An antibody approaching this site on putative ripening-related protein 7, from seed plants, faces a chemically mixed surface. Arginines project from its strands, aspartates sit in nearby loops, and small nonpolar side chains lie between them. Covering such a surface means displacing water from charged groups while fitting closely against the nonpolar ones. All structures and outcomes described here are computed rather than measured, with binding effects predicted by evaluating modelled interfaces.

Target sequence: MTVNGFKRGEDGGGAASCDGRFHSDDDLIVALSSRWYAGGKRCGKAIRITAESGRTVRARVVDECDSKGGCRNNIVDSSRAVWKALGLHTDVGEVHITWSDA

Starting antibody Fv: VH: EVQLVESGGGLVQPGGSLRLSCAASEITISDYGMRWVRQAPGKGLEWVSDIYIGGVTDYADSVKGRFSISRDNSKNTMYLQMSDLRAEDTAVYYCARDDMEWARITDVWGQGTTVTVSS VL: DIQMTQSPASLSASVGDRVTISCQASQDVMKFLNWYQHKPGRAPKLLIFDASSLQTGVPSRFSGSGSGTHFTLTISSLQPEDIATYYCLQLLIISLTFGGGTKVEIK

Co-folded model of the target and the binder:
Amino acid sequence: MTVNGFKRGEDGGGAASCDGRFHSDDDLIVALSSRWYAGGKRCGKAIRITAESGRTVRARVVDECDSKGGCRNNIVDSSRAVWKALGLHTDVGEVHITWSDA
Amino acid sequence: EVQLVESGGGLVQPGGSLRLSCAASEITISDYGMRWVRQAPGKGLEWVSDIYIGGVTDYADSVKGRFSISRDNSKNTMYLQMSDLRAEDTAVYYCARDDMEWARITDVWGQGTTVTVSS
Amino acid sequence: DIQMTQSPASLSASVGDRVTISCQASQDVMKFLNWYQHKPGRAPKLLIFDASSLQTGVPSRFSGSGSGTHFTLTISSLQPEDIATYYCLQLLIISLTFGGGTKVEIK
């Protein structure tokens, strides 16, 4: 899991792929690697994310972490709110998680 | 109108088993997360279990290993299989639809079914 | 693991009174808090989601406020049909937890 900005002008790039909108970083939202994004089939769907601590949250898929843009095949690129809910500090940059369809 | 109807409640002895059903109409339950919530006599609401669209389940610590949530999509029905029942499991059990647009969790609840665990 | 504490446990007020119910979380739940109304013999009813958003069909006399660890539900002018027990629910962390409830009665 990596950290992404979803607002206009942040490092997350343009508007979210699912709806063409920017989103608040206070929302529990993610961008998924292209394989898991599944051409938009997961748009608006929830995933269940579990940190190594066992702490678990649900987040809504709003965007694609595009492999053509250099995103790896196994990334959940999450808002700061998801990191906070899991008890994780974004300065870590990347952490191991598990996830499933929720 | 969307409706959820619980059934299968009754009187059971400690250590016994019971299966609750939640029949849905005018929705396809496989399109939603589903939830059980209970209320013991004189107590507040308590979350019991969720089943997600992908079939993943979560349980409250008080029921883990004893309760099993499932659904039968062909019958549009969710179940709660309860085993090793205890006096503290005495409650009204509600089923509800879990909507992951949690800014807009719907107000779709069943009317409840009563479970009494007594010797 | 998040505990939700409601206060008061019960209250009694007159029709037309302003009623305020509080909910305290043991950890920061951001805005992921809902309020439910529960009347005996009825299904629970969603009033407020995301701490302050009014559910469709709920009277405008209901409002919610707060974020983080402290939240309030306000009824601006209590009506006879508002006799119920009110519950907060945190939805941030899976192991969802309700508050203990606040019973509201009319004098």

Numbering is sequential along each chain and follows no antibody convention. At the start, heavy D58 and D98 form salt bridges with target R48 and R58, respectively, and heavy Y52 lies against both arginines. Light M30, F32 and L92 cover the patch around target L28, A81 and A85, light D28 pairs with target K84, and light I94 makes a backbone hydrogen bond with target T56. Each round is made from, and compared with, the best design so far, called the working design.

## Round 1: heavy V56A and D98N

With heavy V56A and D98N, the antibody underperforms the starting design in silico. Heavy V56 rests against target R48, and alanine offers less surface to do so. Asparagine keeps the shape of heavy D98 but lacks the charge that pairs with target R58. Either loss could matter, but the variant has no reliable modelled pose to consult. Both mutations are discarded.

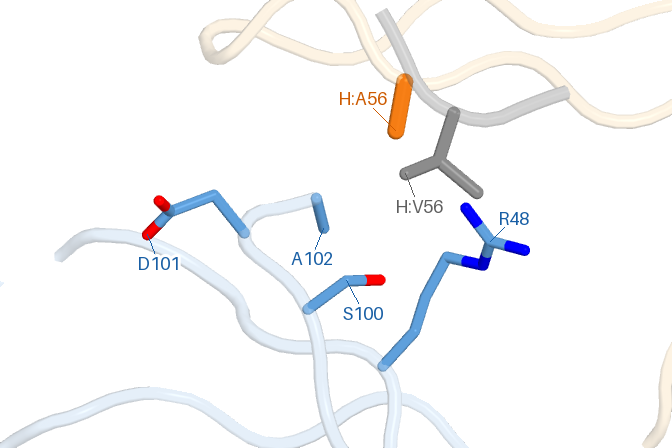
Heavy V56A near target R48, S100, D101 and A102, with the old side chain gray, the new one orange and the target's residues blue. Dashes in these pictures mark polar contacts in a single prediction; the text counts only contacts that most of the models share.

## Round 2: heavy V56A and light L92D

Pairing heavy V56A with light L92D is predicted to diminish binding greatly. Besides again shortening the neighbour of target R48, this puts a carboxylate where light L92 touches target L28 and A85. Burying a charge against nonpolar groups is usually costly, which may explain the larger setback, although the new contacts cannot be placed with confidence. The starting design stays.

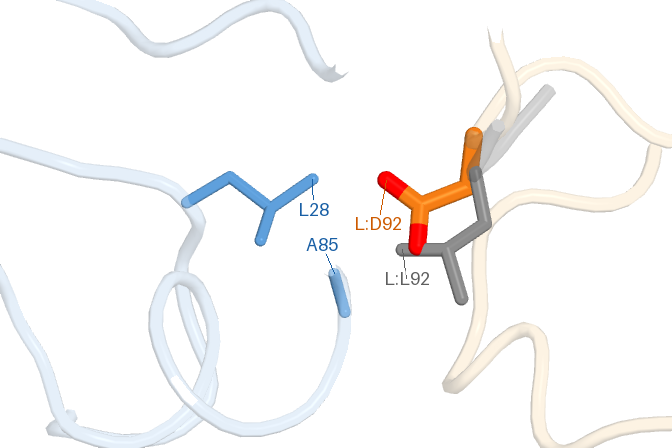
Light L92D, laid onto the earlier design's pose, beside target L28 and A85.

## Round 3: heavy D58E and light M30L

Heavy D58E and light M30L make the antibody less likely to bind, by the model. Glutamate retains the charge that pairs with target R48 but holds it farther out. Leucine is nonpolar like methionine, but its branch may fit differently against target A81, K84 and A85. No dependable pose emerges, so a poorer fit is only an inference, and neither mutation is kept.

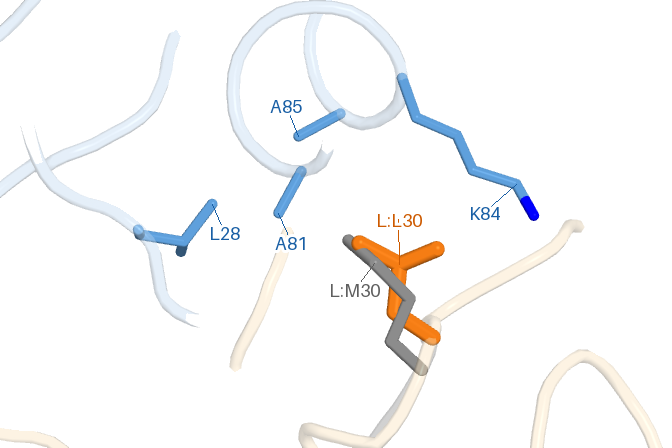
Light M30L with target L28, A81, K84 and A85.

## Round 4: heavy A103Q and light L92I

The variant carrying heavy A103Q and light L92I outperforms the starting design in silico. Heavy A103 has no stable contact, and the longer glutamine just grazes target R60. Light I92 remains against target A85 but gives up leucine's contact with target L28. These small shifts do not explain the gain. Both mutations enter the working design.

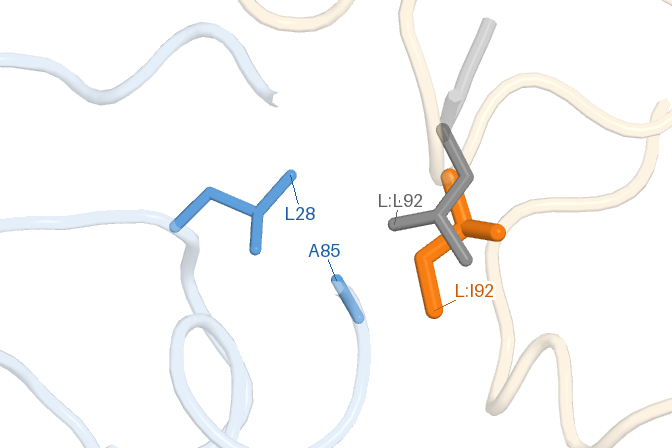
Light L92I beside target L28 and A85.

## Round 5: heavy D58G and R104K

A large drop in binding is predicted for heavy D58G with R104K. Glycine removes the carboxylate that pairs with target R48 and may loosen the backbone. Lysine keeps the charge of heavy R104, which only brushes target L28, but has fewer ways to donate hydrogen bonds. The missing salt bridge is a plausible cause, though the pose is uncertain and the mutations are not tested separately. Both are dropped.

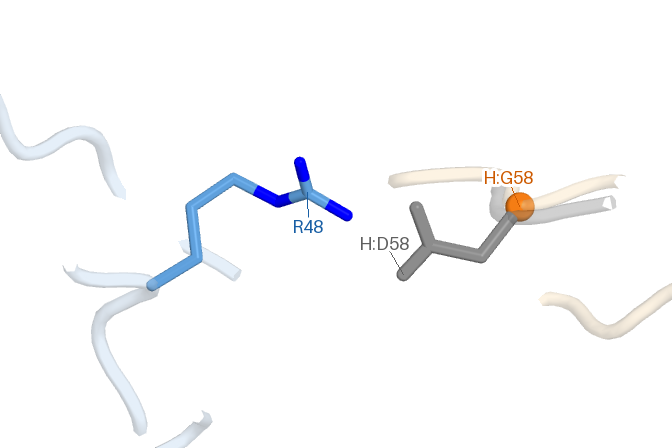
Heavy D58G, laid onto the earlier design's pose, near target R48.

## Round 6: light F32I and I92M

Light F32I and I92M leave the antibody far less likely to bind, by the model. The first removes an aromatic ring from target L28, and the second puts a flexible chain in place of a compact branch against target A85. Both replacements are hydrophobic, suggesting that this patch is sensitive to shape, but there is no trustworthy pose to confirm it. The working design is unchanged.

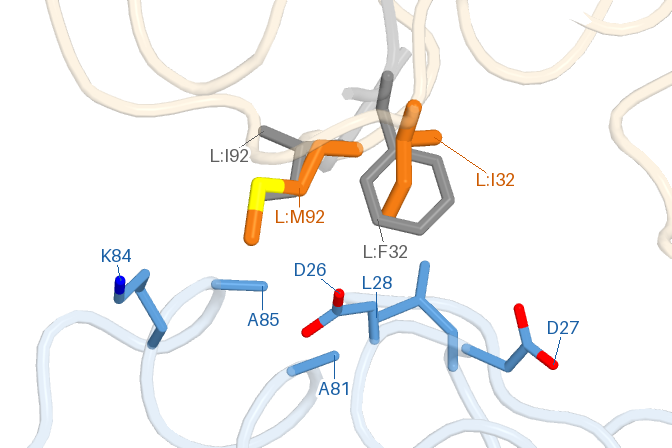
Light I92M and F32I among target D26, D27, L28, A81, K84 and A85.

## Round 7: heavy V56R, light I94V and S95P

Together, heavy V56R, light I94V and light S95P underperform by a wide margin in silico. Arginine at heavy 56 would bring a positive charge next to target R48. Light S95 has no lasting contact, but proline could distort the adjacent backbone, where light I94 bonds to target T56 and lies along target T56, V57 and R58. Valine merely trims that side chain. With the pose unresolved, these explanations remain conjecture, and the variant is set aside.

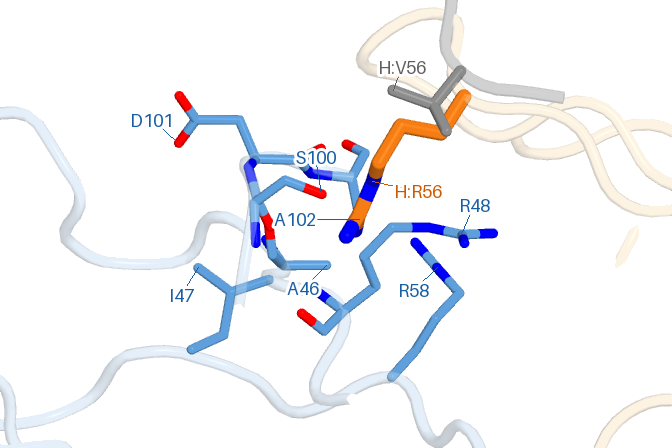
Heavy V56R, laid onto the earlier design's pose, near target R48, R58, D101 and A102.

## Round 8: heavy Y52D, light M30I and I94V

The combination of heavy Y52D, light M30I and light I94V is predicted to boost binding. Heavy Y52 lies against target R58 and A102; aspartate keeps the latter contact and forms salt bridges with target R48 and R58. Light I30 adds target D26 to the contacts with target A81 and K84, while light V94 preserves the backbone bond and packing of isoleucine.

Elsewhere, heavy R104 gains a hydrogen bond to the backbone of target R58, and light I93 gains contact with target A85. Charge pairing is an attractive explanation, but its share cannot be isolated. All three mutations are carried forward.

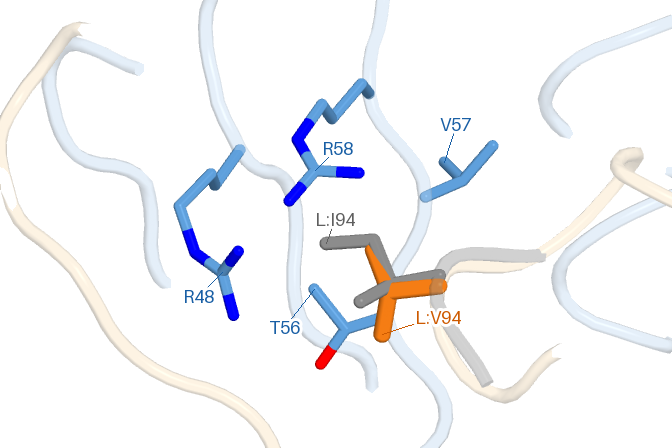
Light I94V alongside target R48, T56, V57 and R58.

## Round 9: heavy G54A, light D28G and I30L

By the model, binding is much less likely with heavy G54A, light D28G and light I30L. Heavy A54 settles against target D101 and A102, where glycine scarcely reaches A102. However, light G28 loses the salt bridge to target K84, light L30 no longer reaches target D26, and light V94 leaves target V57. The light-chain losses appear to outweigh the added contact, and none of the mutations is retained.

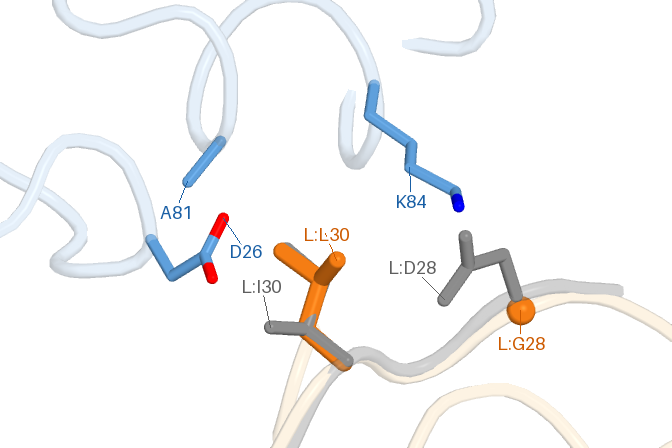
Light I30L and D28G near target D26, A81 and K84.

## Round 10: heavy G54A and V56Q

Heavy G54A, now with heavy V56Q, outperforms the working design in silico. The alanine methyl again meets target D101 and A102, at the end of the target chain. Glutamine keeps valine's contact with target R48, and its neutral amide may suit these charged surroundings. The result suggests that the setback in round 9 came from the light-chain mutations. Both heavy-chain mutations are adopted.

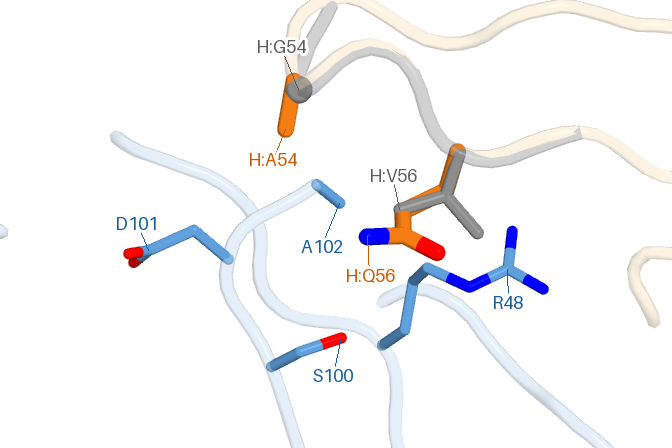
Heavy V56Q and G54A beside target R48, S100, D101 and A102.

## Round 11: heavy Q103A, light Q55Y and V94I

Introducing heavy Q103A, light Q55Y and light V94I is predicted to diminish binding sharply. Heavy Q103 by now rests on target R58, which alanine hardly reaches, and heavy W102 loses its contact with target I29. Light 55 makes no persistent contact as either residue.

There are gains too: light I94 adds target R48 to its contacts, and heavy Q56 forms hydrogen bonds with target S100 and the backbone of target D101. Weaker packing by the third heavy-chain loop may contribute, but the contacts do not account well for so large a decline. The working design stands.

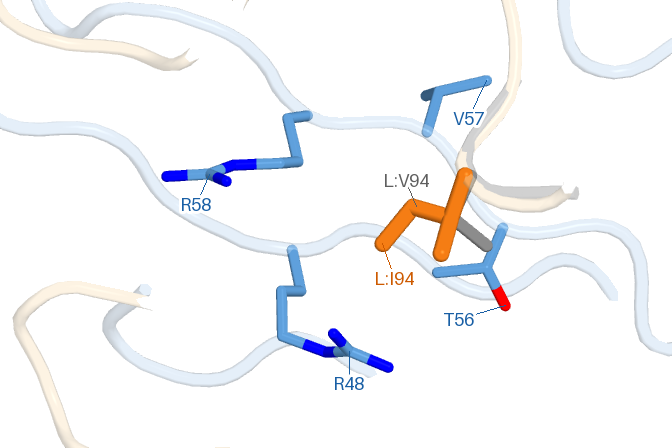
Light V94I with target R48, T56, V57 and R58.

## Round 12: heavy Q56N and light F32Y

With heavy Q56N and light F32Y, the antibody is more likely to bind, by the model. The shorter amide stays against target R48 and forms a hydrogen bond with the backbone of target D101. Tyrosine keeps the ring on target L28 and adds hydrogen bonds to the backbone of target D26 and L28. Each mutation thus satisfies polar backbone groups without sacrificing packing, a plausible basis for their joint benefit. Both join the working design.

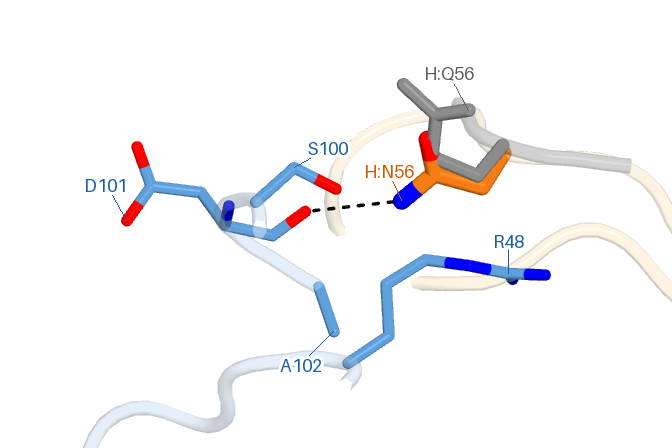
Heavy Q56N near target R48, S100, D101 and A102.

## Round 13: light Y32W and V94W

Light Y32W and V94W underperform heavily in silico. Light W32 touches target D27 and L28 and still bonds to the backbone of target D26, but loses the hydrogen bond to L28. Light W94 lies on target R58, abandoning both the backbone bond to target T56 and the packing on target T56 and V57. Heavy D52 also loses its salt bridge to target R48. The bulky rings seem to disturb the fit across both chains, and they are not kept.

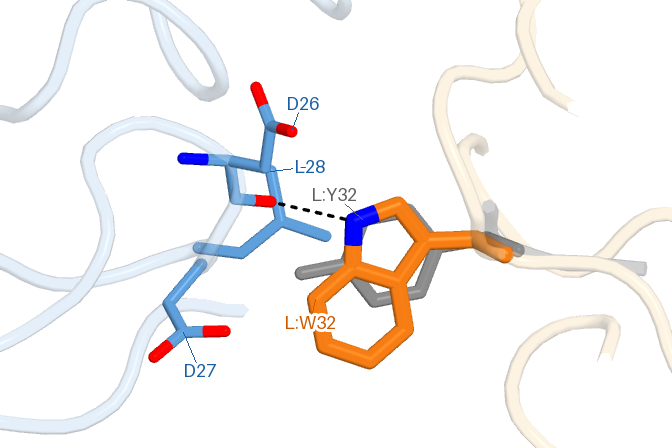
Light Y32W beside target D26, D27 and L28.

## Round 14: heavy A54Y and light Y32M

The model predicts greatly diminished binding for heavy A54Y with light Y32M. Heavy Y54 touches target A102 but no longer D101. Light M32 still meets target L28 but has no hydroxyl to bond with the loop backbone. Heavy D52 trades its salt bridge with target R48 for one with R58 and leaves target A102, while heavy R104 loses its bond to the backbone of target R58. A new contact between heavy W102 and target A59 apparently does not compensate. Both mutations are discarded.

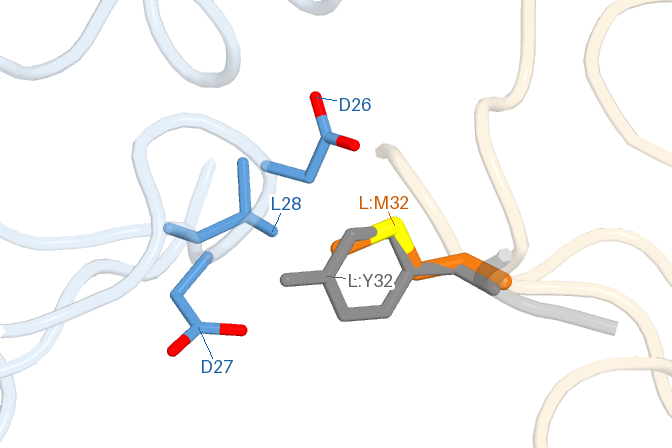
Light Y32M with target D26, D27 and L28.

## Round 15: heavy A54G and Q103A

Reverting with heavy A54G and Q103A makes binding less likely, by the model. Glycine leaves target D101 and only skims A102. Alanine at heavy 103 loses both the packing on target R58 and the hydrogen bond that glutamine now makes to the backbone of target A102. Together, these side chains appear to help hold the end of the target chain, so heavy A54 and Q103 remain.

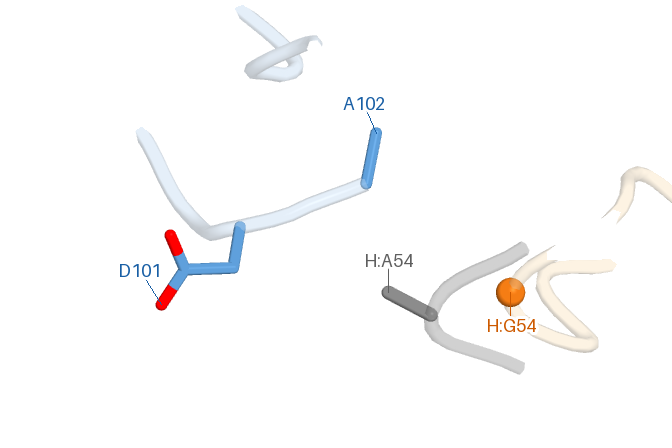
Heavy A54G near target D101 and A102.

## What the target asks of a binder

The best design is that of round 12, which far outperforms the start in silico and has a confidently modelled interface. It carries heavy Y52D, G54A, V56N and A103Q, and light M30I, F32Y, L92I and I94V.

Final antibody Fv: VH: EVQLVESGGGLVQPGGSLRLSCAASEITISDYGMRWVRQAPGKGLEWVSDIDIAGNTDYADSVKGRFSISRDNSKNTMYLQMSDLRAEDTAVYYCARDDMEWQRITDVWGQGTTVTVSS VL: DIQMTQSPASLSASVGDRVTISCQASQDVIKYLNWYQHKPGRAPKLLIFDASSLQTGVPSRFSGSGSGTHFTLTISSLQPEDIATYYCLQLIIVSLTFGGGTKVEIK

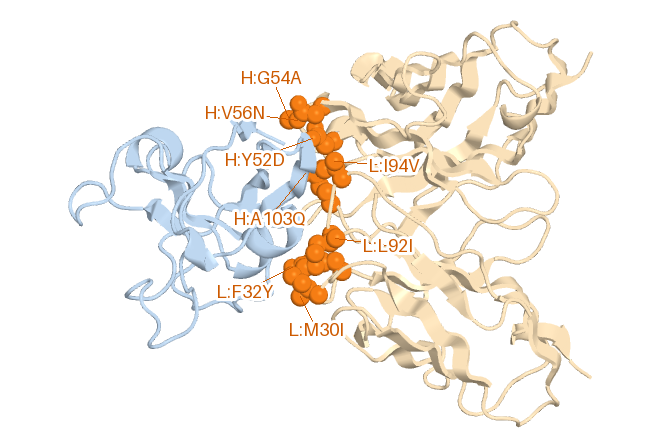
The final complex, with the target pale blue, the antibody pale orange and side chains that differ from the start as orange spheres.

Because mutations always come in groups, the preferences at individual positions are inferences. Around target R48, the predictions favor aspartates at heavy 52 and 58 and a neutral amide at heavy 56. Alanine at heavy 54 and glutamine at heavy 103 suit the end of the target chain. Heavy E101 pairs with target R60 and heavy W102 covers target I29, although neither is varied.

On the light chain, the predictions favor aspartate at 28 opposite target K84, isoleucines at 30 and 92 against target A81 and A85, and tyrosine at 32, which both covers target L28 and bonds to the loop backbone. A compact branched residue at light 94 preserves the backbone bond to target T56.

The modelled outcomes argue against removing acidic partners of the target's basic residues, adding positive charge beside target R48, burying a carboxylate near target A85, or placing large rings at heavy 54 or light 94. Overall, they favor side chains of modest size that pair with the target's charges and backbone while keeping its small nonpolar patch covered.